Engineer: The target is protein phosphatase 1 regulatory subunit 7 from Pseudovibrio denitrificans.

Target sequence: MQLNIVNFPFQNLEKIMELKLLERLQLSSRKLIDLNGIENLHNLVELDIANSPKLECLLKLDECKLLESVIFNSCKKISDLSALGALPKLKKAHFIDCGKIKSLEPLVNSNLLEEIIFTGDTIIEDGNISPLTSITQIKKAALAKRRHYTHTADEVIS

Starting binder: QDKDFNRIDIDVPEDQFDLAMKILKIAEKVAEKIKKKTPFNKEEMKAFLDDLLKDDDVKSVLESLNDLIDQGKSDEVIAIFELLLQLFSSLFR

Here is the predicted structure of the unmutated complex.
């Protein structure tokens, strides 16, 4: 099942936790703060969250063991990517027009990553792109041009 | 072959969200049974319909629709029918 929820009116995902067959979730929310409840969505392959300015905490996302794609657009409070680093099947990570991401270090062992996008207003705060240089599967990368970045997008593409 | 374009779109007020989620849960149960037993014989079809009519989520949705009708909340009832149209379209594409 593929679901798109516009104007999701809750602070977490507990209201959708019973949709066990959900494979693709797209949502936008002015109220969402964390992903609590997502640990029940065991069939989730793609998560796409847009226009969610209060979303800060990505904890529990690592319980979605089939997750291959995470897409965040205009989610200004996301800063800690630790939950993404524990995803065993992660292939795509997009952060478009997001805020200040502290570090890419959580992704150093995300060895199946094929596609990385950190564009628009998204800033890698420490500028350290080196965690991505060891990932041999990266075929598509886009980074905003930032003077403090240690590498370009072309330098992480294998 | 792939159902990537059969997306269900939800845009409902907070007080209708629980009803919308119950409808989606019923749709998951129906879709799962259709995929596993296609084609149905007559006895299987009747047993499926009997089980559906006894389902607690189905009973809860019907009670909620009846309450909305009794309260004269026609816009909310129309929104539920719009959701049902999306689910029907998604199941048969």
């Amino acid at each position: 099942m593929q679901l798109n929820i516009v104007n999701f009116p809750f602070q977490n995902l507990e209201k959708i936790m019973e949709l066990k067959l959900l494979e693709r979730l797209q949502l936008s929310s002015r109220k969402l703060i964390d992903l609590n409840g997502i640990e029940n969505l065991h069939n989730l392959v793609e998560l796409d969250i847009a226009n969610s300015p209060k979303l800060e905490c990505l904890l529990k996302l690592d319980e979605c063991k089939l997750l291959e794609s995470v897409i965040f657009n205009s989610c200004k409070k996301i800063s800690d990517l630790s939950a993404l680093g524990a995803l065993p099947k992660l292939k795509k990570a997009h952060f478009i027009d997001c805020g200040k991401i502290k570090s890419l270090e959580p992704l150093v062992n995300s060895n199946l990553l094929e596609e990385i996008i950190f564009t628009g207003d998204t800033i890698i705060e420490d500028g350290n792109i080196s965690p991505l240089t060891s990932i041999t599967q990266i075929k598509k990368a886009a980074l905003a041009k930032r003077r403090h970045y240690t590498h370009t997008a072309d330098e992480v593409i294998s | 072959q792939d159902k990537d374009f059969n997306r269900i779109d939800i845009d409902v007020p907070e007080d209708q969200f629980d009803l919308a989620m119950k409808i989606l849960k019923i749709a998951e149960k129906v879709a799962e049974k259709i995929k596993k037993k296609t084609p149905f014989n007559k006895e299987e079809m009747k047993a499926f319909l009997d089980d559906l009519l006894k389902d607690d989520d189905v009973k809860s949705v019907l009670e909620s629709l009846n309450d909305l009708i009794d309260q004269g909340k026609s816009d909310e009832v129309i929104a539920i029918f719009e959701l049902l149209l999306q689910l029907f379209s998604s199941l048969f594409r």

Every complex here is a computed model, and every binding outcome a prediction rather than a measurement.

The first step makes the binder mutations p.Phe5Ile, p.Ile8Leu and p.Glu28Lys. What happens?

Analyst: Computed binding goes down sharply, with no reliable placement of the binder. In the starting design, its Ile8 pairs backbones with Gln2 and Asn4 of a target strand, while its Glu28, in helix 2, lies against target Met1, Leu19 and Leu21. Leucine favors strands less than isoleucine does, and lysine may suit that greasy patch poorly, but neither effect is isolated. The start remains the incumbent, the best design so far.

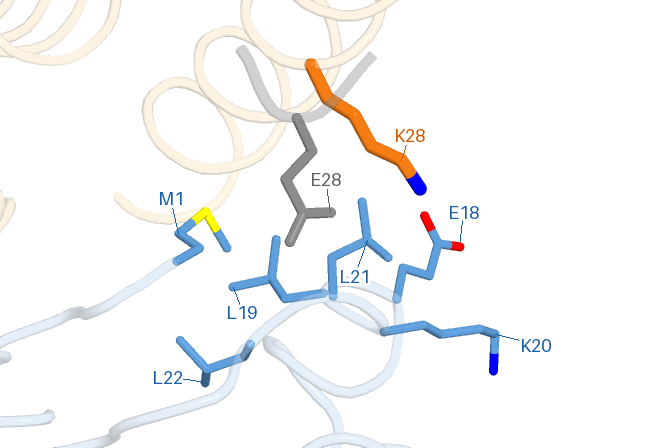
Binder p.Glu28Lys near target Met1, Leu19 and Leu21, with the old side chain gray, the new one orange and target residues blue. Each close-up shows one of several predicted models, with close polar atoms joined by dashes; the discussion ignores those that don't recur across predictions.

Engineer: What about p.Asp4Arg, p.Phe17Asp and p.Lys25Tyr?

Analyst: That design is predicted to bind far worse, and its pose is uncertain. The incumbent's Phe17, in helix 2, nestles among target Ile5, Phe8, Pro9, Phe10, Lys15 and Ile16. Burying a charge in that largely nonpolar pocket is probably costly. Tyrosine also cannot keep binder Lys25's salt bridge to target Glu18.

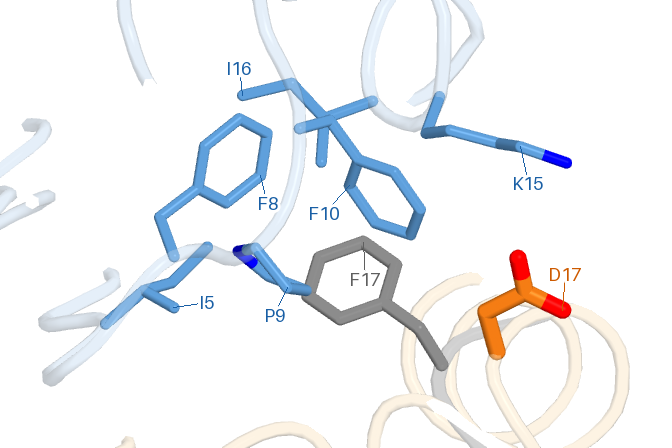
Binder p.Phe17Asp among target Ile5, Phe8, Pro9, Phe10, Lys15 and Ile16.

Engineer: And p.Arg7Leu, p.Phe17Trp and p.Glu28Tyr?

Analyst: Computed binding goes down. Binder Trp17 stays in the pocket but loses target Ile16. Binder Tyr28 gives up both packing and a backbone hydrogen bond with target Leu21, and binder Leu7 loses arginine's hydrogen bond to target Gln26. The larger rings may fit less well, and a new hydrogen bond from binder Asp11 to target Asn7 does not appear to compensate.

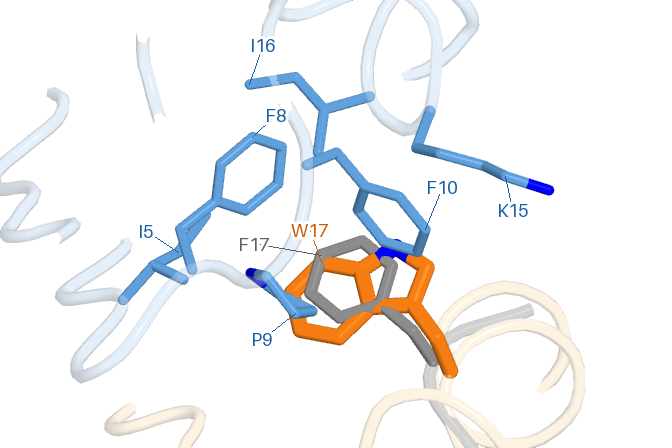
Binder p.Phe17Trp with target Ile5, Phe8, Phe10 and Ile16.

Engineer: How do p.Ile8Leu, p.Glu14Ser and p.Met21Leu fare?

Analyst: The binder is predicted to bind much worse, and no dependable complex emerges. The incumbent's Glu14 rests against target Pro9 and Phe10, which serine may be too short to reach, while its Met21 only grazes the target. Both steps with leucine at binder position 8 lose the pose, which casts suspicion on it without proving it responsible.

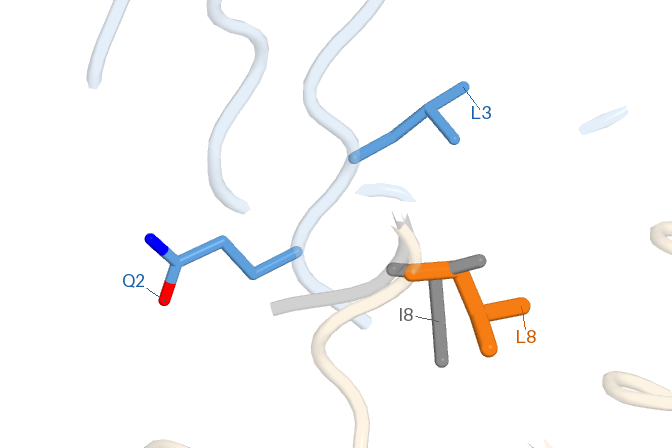
Binder p.Ile8Leu beside target Gln2 and Leu3.

Engineer: What comes of p.Ile10Val with p.Asp57Tyr?

Analyst: Computed binding drops. In the binder's strand, Val10 keeps the backbone hydrogen bonds to target Asn4 and Val6 and still meets target Ile5, but the shorter side chain loses target Leu3. Binder Tyr57, in helix 4, brushes target Glu18, where aspartate has no lasting contact. Either mutation could be the cause.

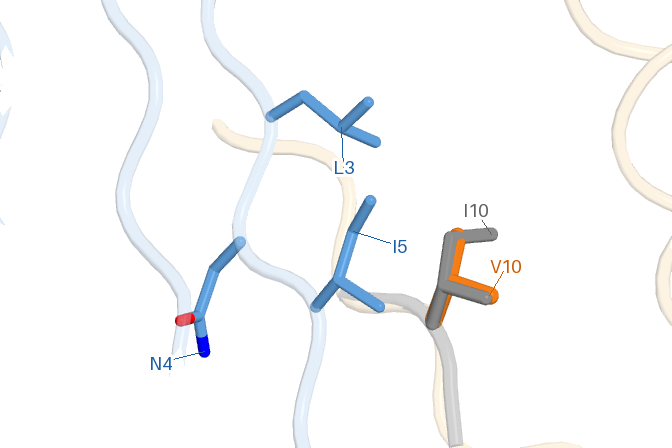
Binder p.Ile10Val beside target Leu3, Asn4 and Ile5.

Engineer: And p.Asp9Asn with p.Ile10Val?

Analyst: Predicted binding is about unchanged, so the incumbent stays. Binder Asn9 hydrogen-bonds to target Asn4 just as aspartate does, suggesting that the charge is dispensable. Binder Val10 holds its backbone pairing, though here it packs against neither Leu3 nor Ile5 of the target. Lost packing at this position therefore seems an incomplete explanation for the previous drop.

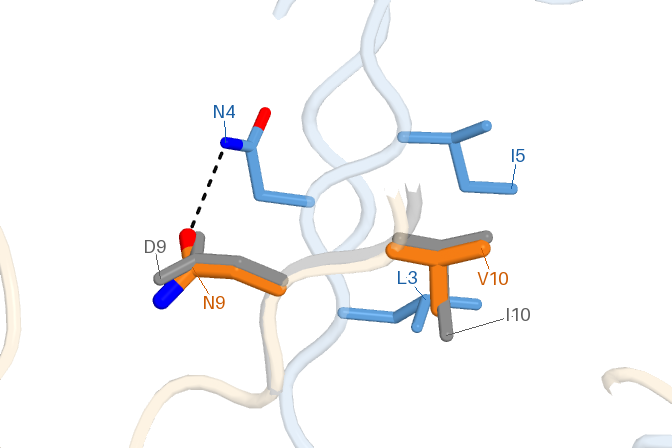
Binder p.Ile10Val and p.Asp9Asn along target Leu3, Asn4 and Ile5.

Engineer: What do p.Phe17Met and p.Asp18Trp do?

Analyst: This design is predicted to bind worse. Binder Met17 retains target Ile5, Pro9 and Phe10 but loses Phe8, Lys15 and Ile16, so a flexible chain seems to fill the pocket less fully than a phenyl ring. Binder Trp18 lies against target Phe10 and Lys15, at the price of aspartate's salt bridge to that lysine. Contacts also shift elsewhere, further blurring the cause.

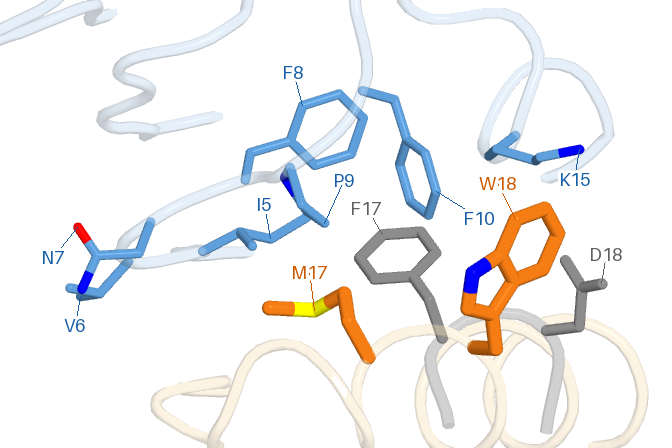
Binder p.Phe17Met and p.Asp18Trp with target Ile5, Phe8, Pro9, Phe10 and Lys15.

Engineer: How about p.Ile10Val, p.Met21Val and p.Ser90Val?

Analyst: Computed binding goes up, and this becomes the incumbent, carrying all three mutations forward. The contacts do not explain the gain. Binder Val10 keeps its backbone pairing and loses target Leu3. Binder Val21, like methionine, only skims target Lys15, Ile16 and Leu19, and binder position 90, in helix 5, has no persistent contact before or after.

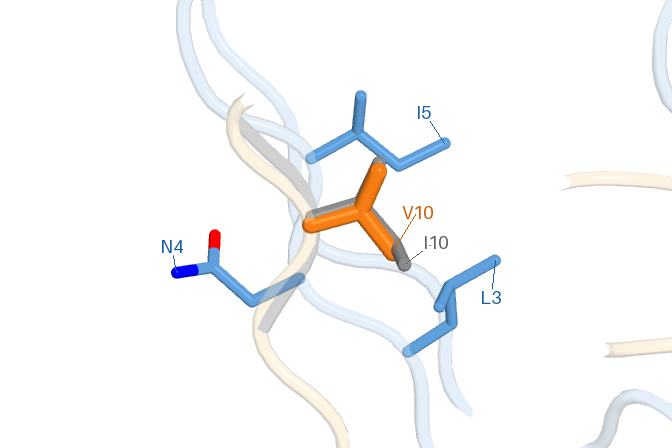
Binder p.Ile10Val next to target Leu3, Asn4 and Ile5.

Engineer: What follows from p.Phe17Lys and p.Val21Ile?

Analyst: A steep fall in computed binding, with no trustworthy pose. As with aspartate, a charged residue replaces binder Phe17 in the target's mostly hydrophobic pocket, so charge of either sign looks unwelcome. The extra bulk of binder Ile21 may also contribute.

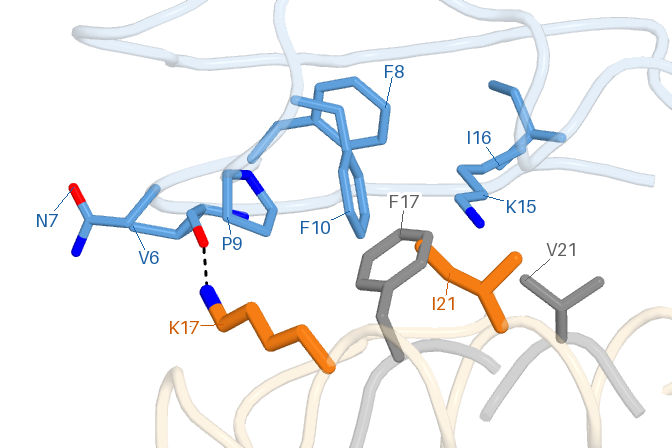
Binder p.Phe17Lys and p.Val21Ile near target Phe8, Phe10, Lys15 and Ile16.

Engineer: And p.Ile8Val, p.Leu24Val and p.Glu28Leu?

Analyst: The result is predicted to bind better and takes over as incumbent. Binder Leu28 gives up glutamate's hydrogen bond to the target Leu21 backbone, but covers target Met1, Leu19, Leu21 and now Leu22. An aliphatic side chain plausibly suits this patch better than a charge or a bulky ring. Binder Val8 keeps the strand pairing while trading target Leu3 for Met1, and binder Val24 still meets target Leu3 and Leu19. Elsewhere, binder Asn6 gains a backbone hydrogen bond with target Gln2, and binder Val21 settles against target Glu18 and Leu19. No single mutation can claim the gain.

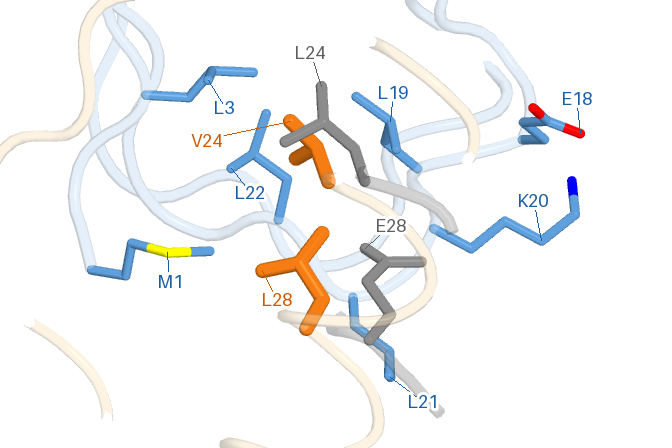
Binder p.Glu28Leu and p.Leu24Val with target Met1, Leu3, Leu19, Leu21 and Leu22.

Engineer: What happens with p.Ala27Gly and p.Ile34Lys?

Analyst: Computed binding holds roughly level, and neither is kept. Both sit in binder helix 2 without a stable target contact in the incumbent. Afterward, binder Gly27 just brushes target Met1 and binder Lys34 still engages nothing, which fits the small effect.

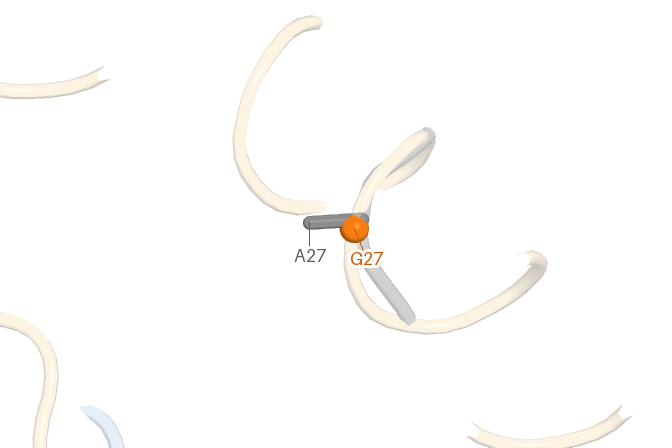
Binder p.Ala27Gly, with no target residue near enough to be drawn.

Engineer: And with p.Arg7Thr, p.Ala31Met and p.Asp56Pro?

Analyst: The design is predicted to bind about as well as the incumbent, which stays. Binder Thr7 swaps arginine's packing against target Asn4 for a hydrogen bond to target Gln2. Binder Met31 reaches target Met1, binder Val21 loses target Glu18, and binder position 56 remains out of contact. The gains and losses may cancel, or each may matter little.

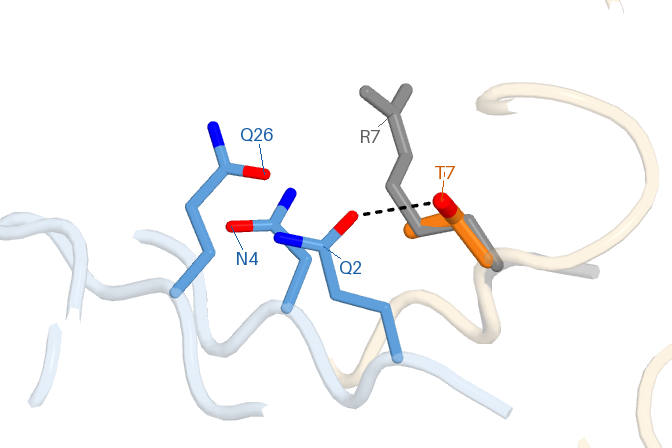
Binder p.Arg7Thr near target Gln2, Asn4 and Gln26.

Engineer: How do p.Gln16Ala and p.Lys25Ala fare?

Analyst: Computed binding rises, and both join the incumbent. Binder Ala25 still touches target Glu18, but loses lysine's salt bridge to it and the contact with target Leu19. Binder position 16 stays off the interface. Meanwhile, binder Val8 and Val10 both pick up target Leu3, and binder Val21 adds target Ile16. Alanine favors helices, so the pair may steady helix 2 or let it sit closer, though their effects cannot be separated.

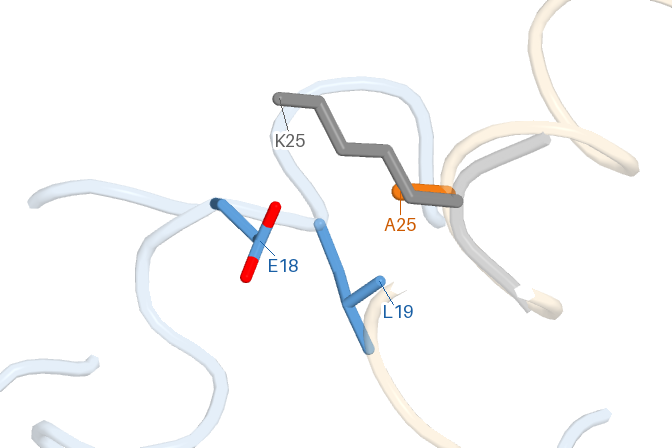
Binder p.Lys25Ala beside target Glu18 and Leu19.

Engineer: What about p.Arg7Thr, p.Ile34Lys and p.Asp56Pro?

Analyst: Predicted binding hardly moves, and the incumbent stands. Binder Thr7 only grazes target Gln2, Asn4 and Gln26, whereas arginine rests against Asn4. The other two positions make no lasting contact. A salt bridge appears between binder Lys35 and target Glu23, without evident net benefit.

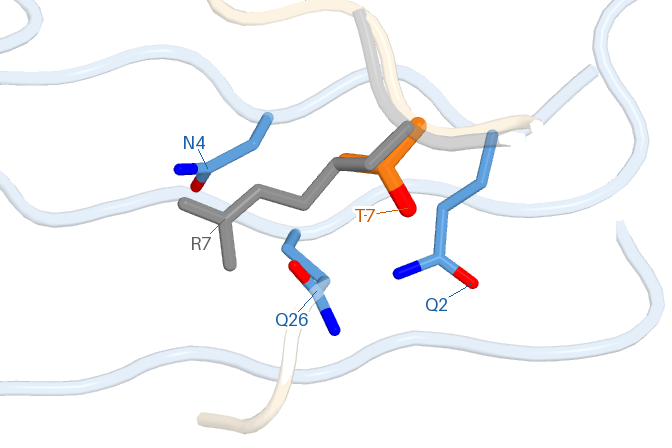
Binder p.Arg7Thr with target Gln2, Asn4 and Gln26.

Engineer: And p.Arg7Ala with p.Val21Tyr?

Analyst: Computed binding goes far down, and the binder cannot be placed with confidence. The incumbent's Val21 fits against target Ile16, Glu18 and Leu19, where tyrosine probably lacks room. Since threonine at binder position 7 seems tolerated, the tyrosine is the likelier cause, though it is not tested alone.

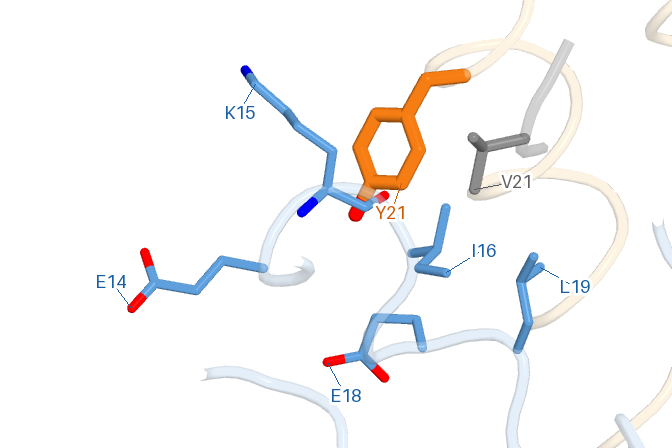
Binder p.Val21Tyr near target Lys15, Ile16, Glu18 and Leu19.

Engineer: Which design is best overall?

Analyst: The incumbent from step 13, carrying p.Ile8Val, p.Ile10Val, p.Gln16Ala, p.Met21Val, p.Leu24Val, p.Lys25Ala, p.Glu28Leu and p.Ser90Val. It is predicted to bind far better than the start, with a confidently modeled interface.

Final binder: QDKDFNRVDVDVPEDAFDLAVKIVAIALKVAEKIKKKTPFNKEEMKAFLDDLLKDDDVKSVLESLNDLIDQGKSDEVIAIFELLLQLFSVLFR

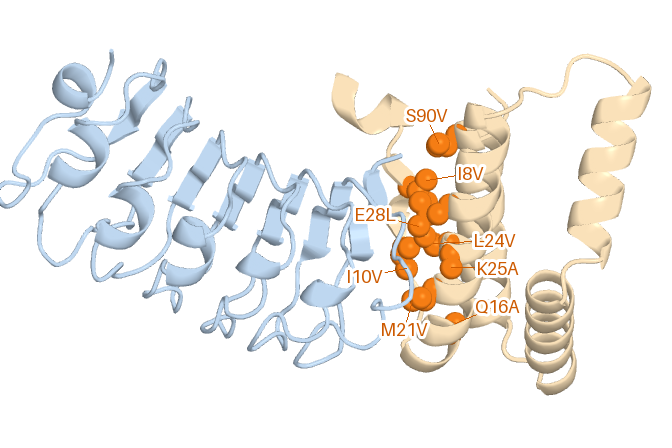
The whole final complex, with the target pale blue, the binder pale orange and side chains that differ from the start as orange spheres.

Engineer: What does this target want from a binder?

Analyst: The predictions favor a paired strand beside a closely fitting, largely hydrophobic helix face, although every step changes several residues at once. Binder positions 6, 8 and 10 bond backbone to backbone with target Gln2, Asn4 and Val6. Beta-branched side chains suit binder positions 8 and 10, lying over target Met1, Leu3 and Ile5.

On binder helix 2, the models favor phenylalanine at 17 for the pocket around target Phe8 and Phe10, compact residues at 21, 24 and 25, and leucine at 28 for the patch of target Met1, Leu19, Leu21 and Leu22. Around these, the best design keeps binder Glu14 against target Pro9 and Phe10 and binder Asp18 bridged to target Lys15, while its Leu87 and Val90 meet target Met1. The salt bridge to target Glu18 appears dispensable.

The predictions argue against replacing binder Phe17, especially with a charge, and more tentatively against leucine at 8, a large ring at 21, and lysine or tyrosine at 28.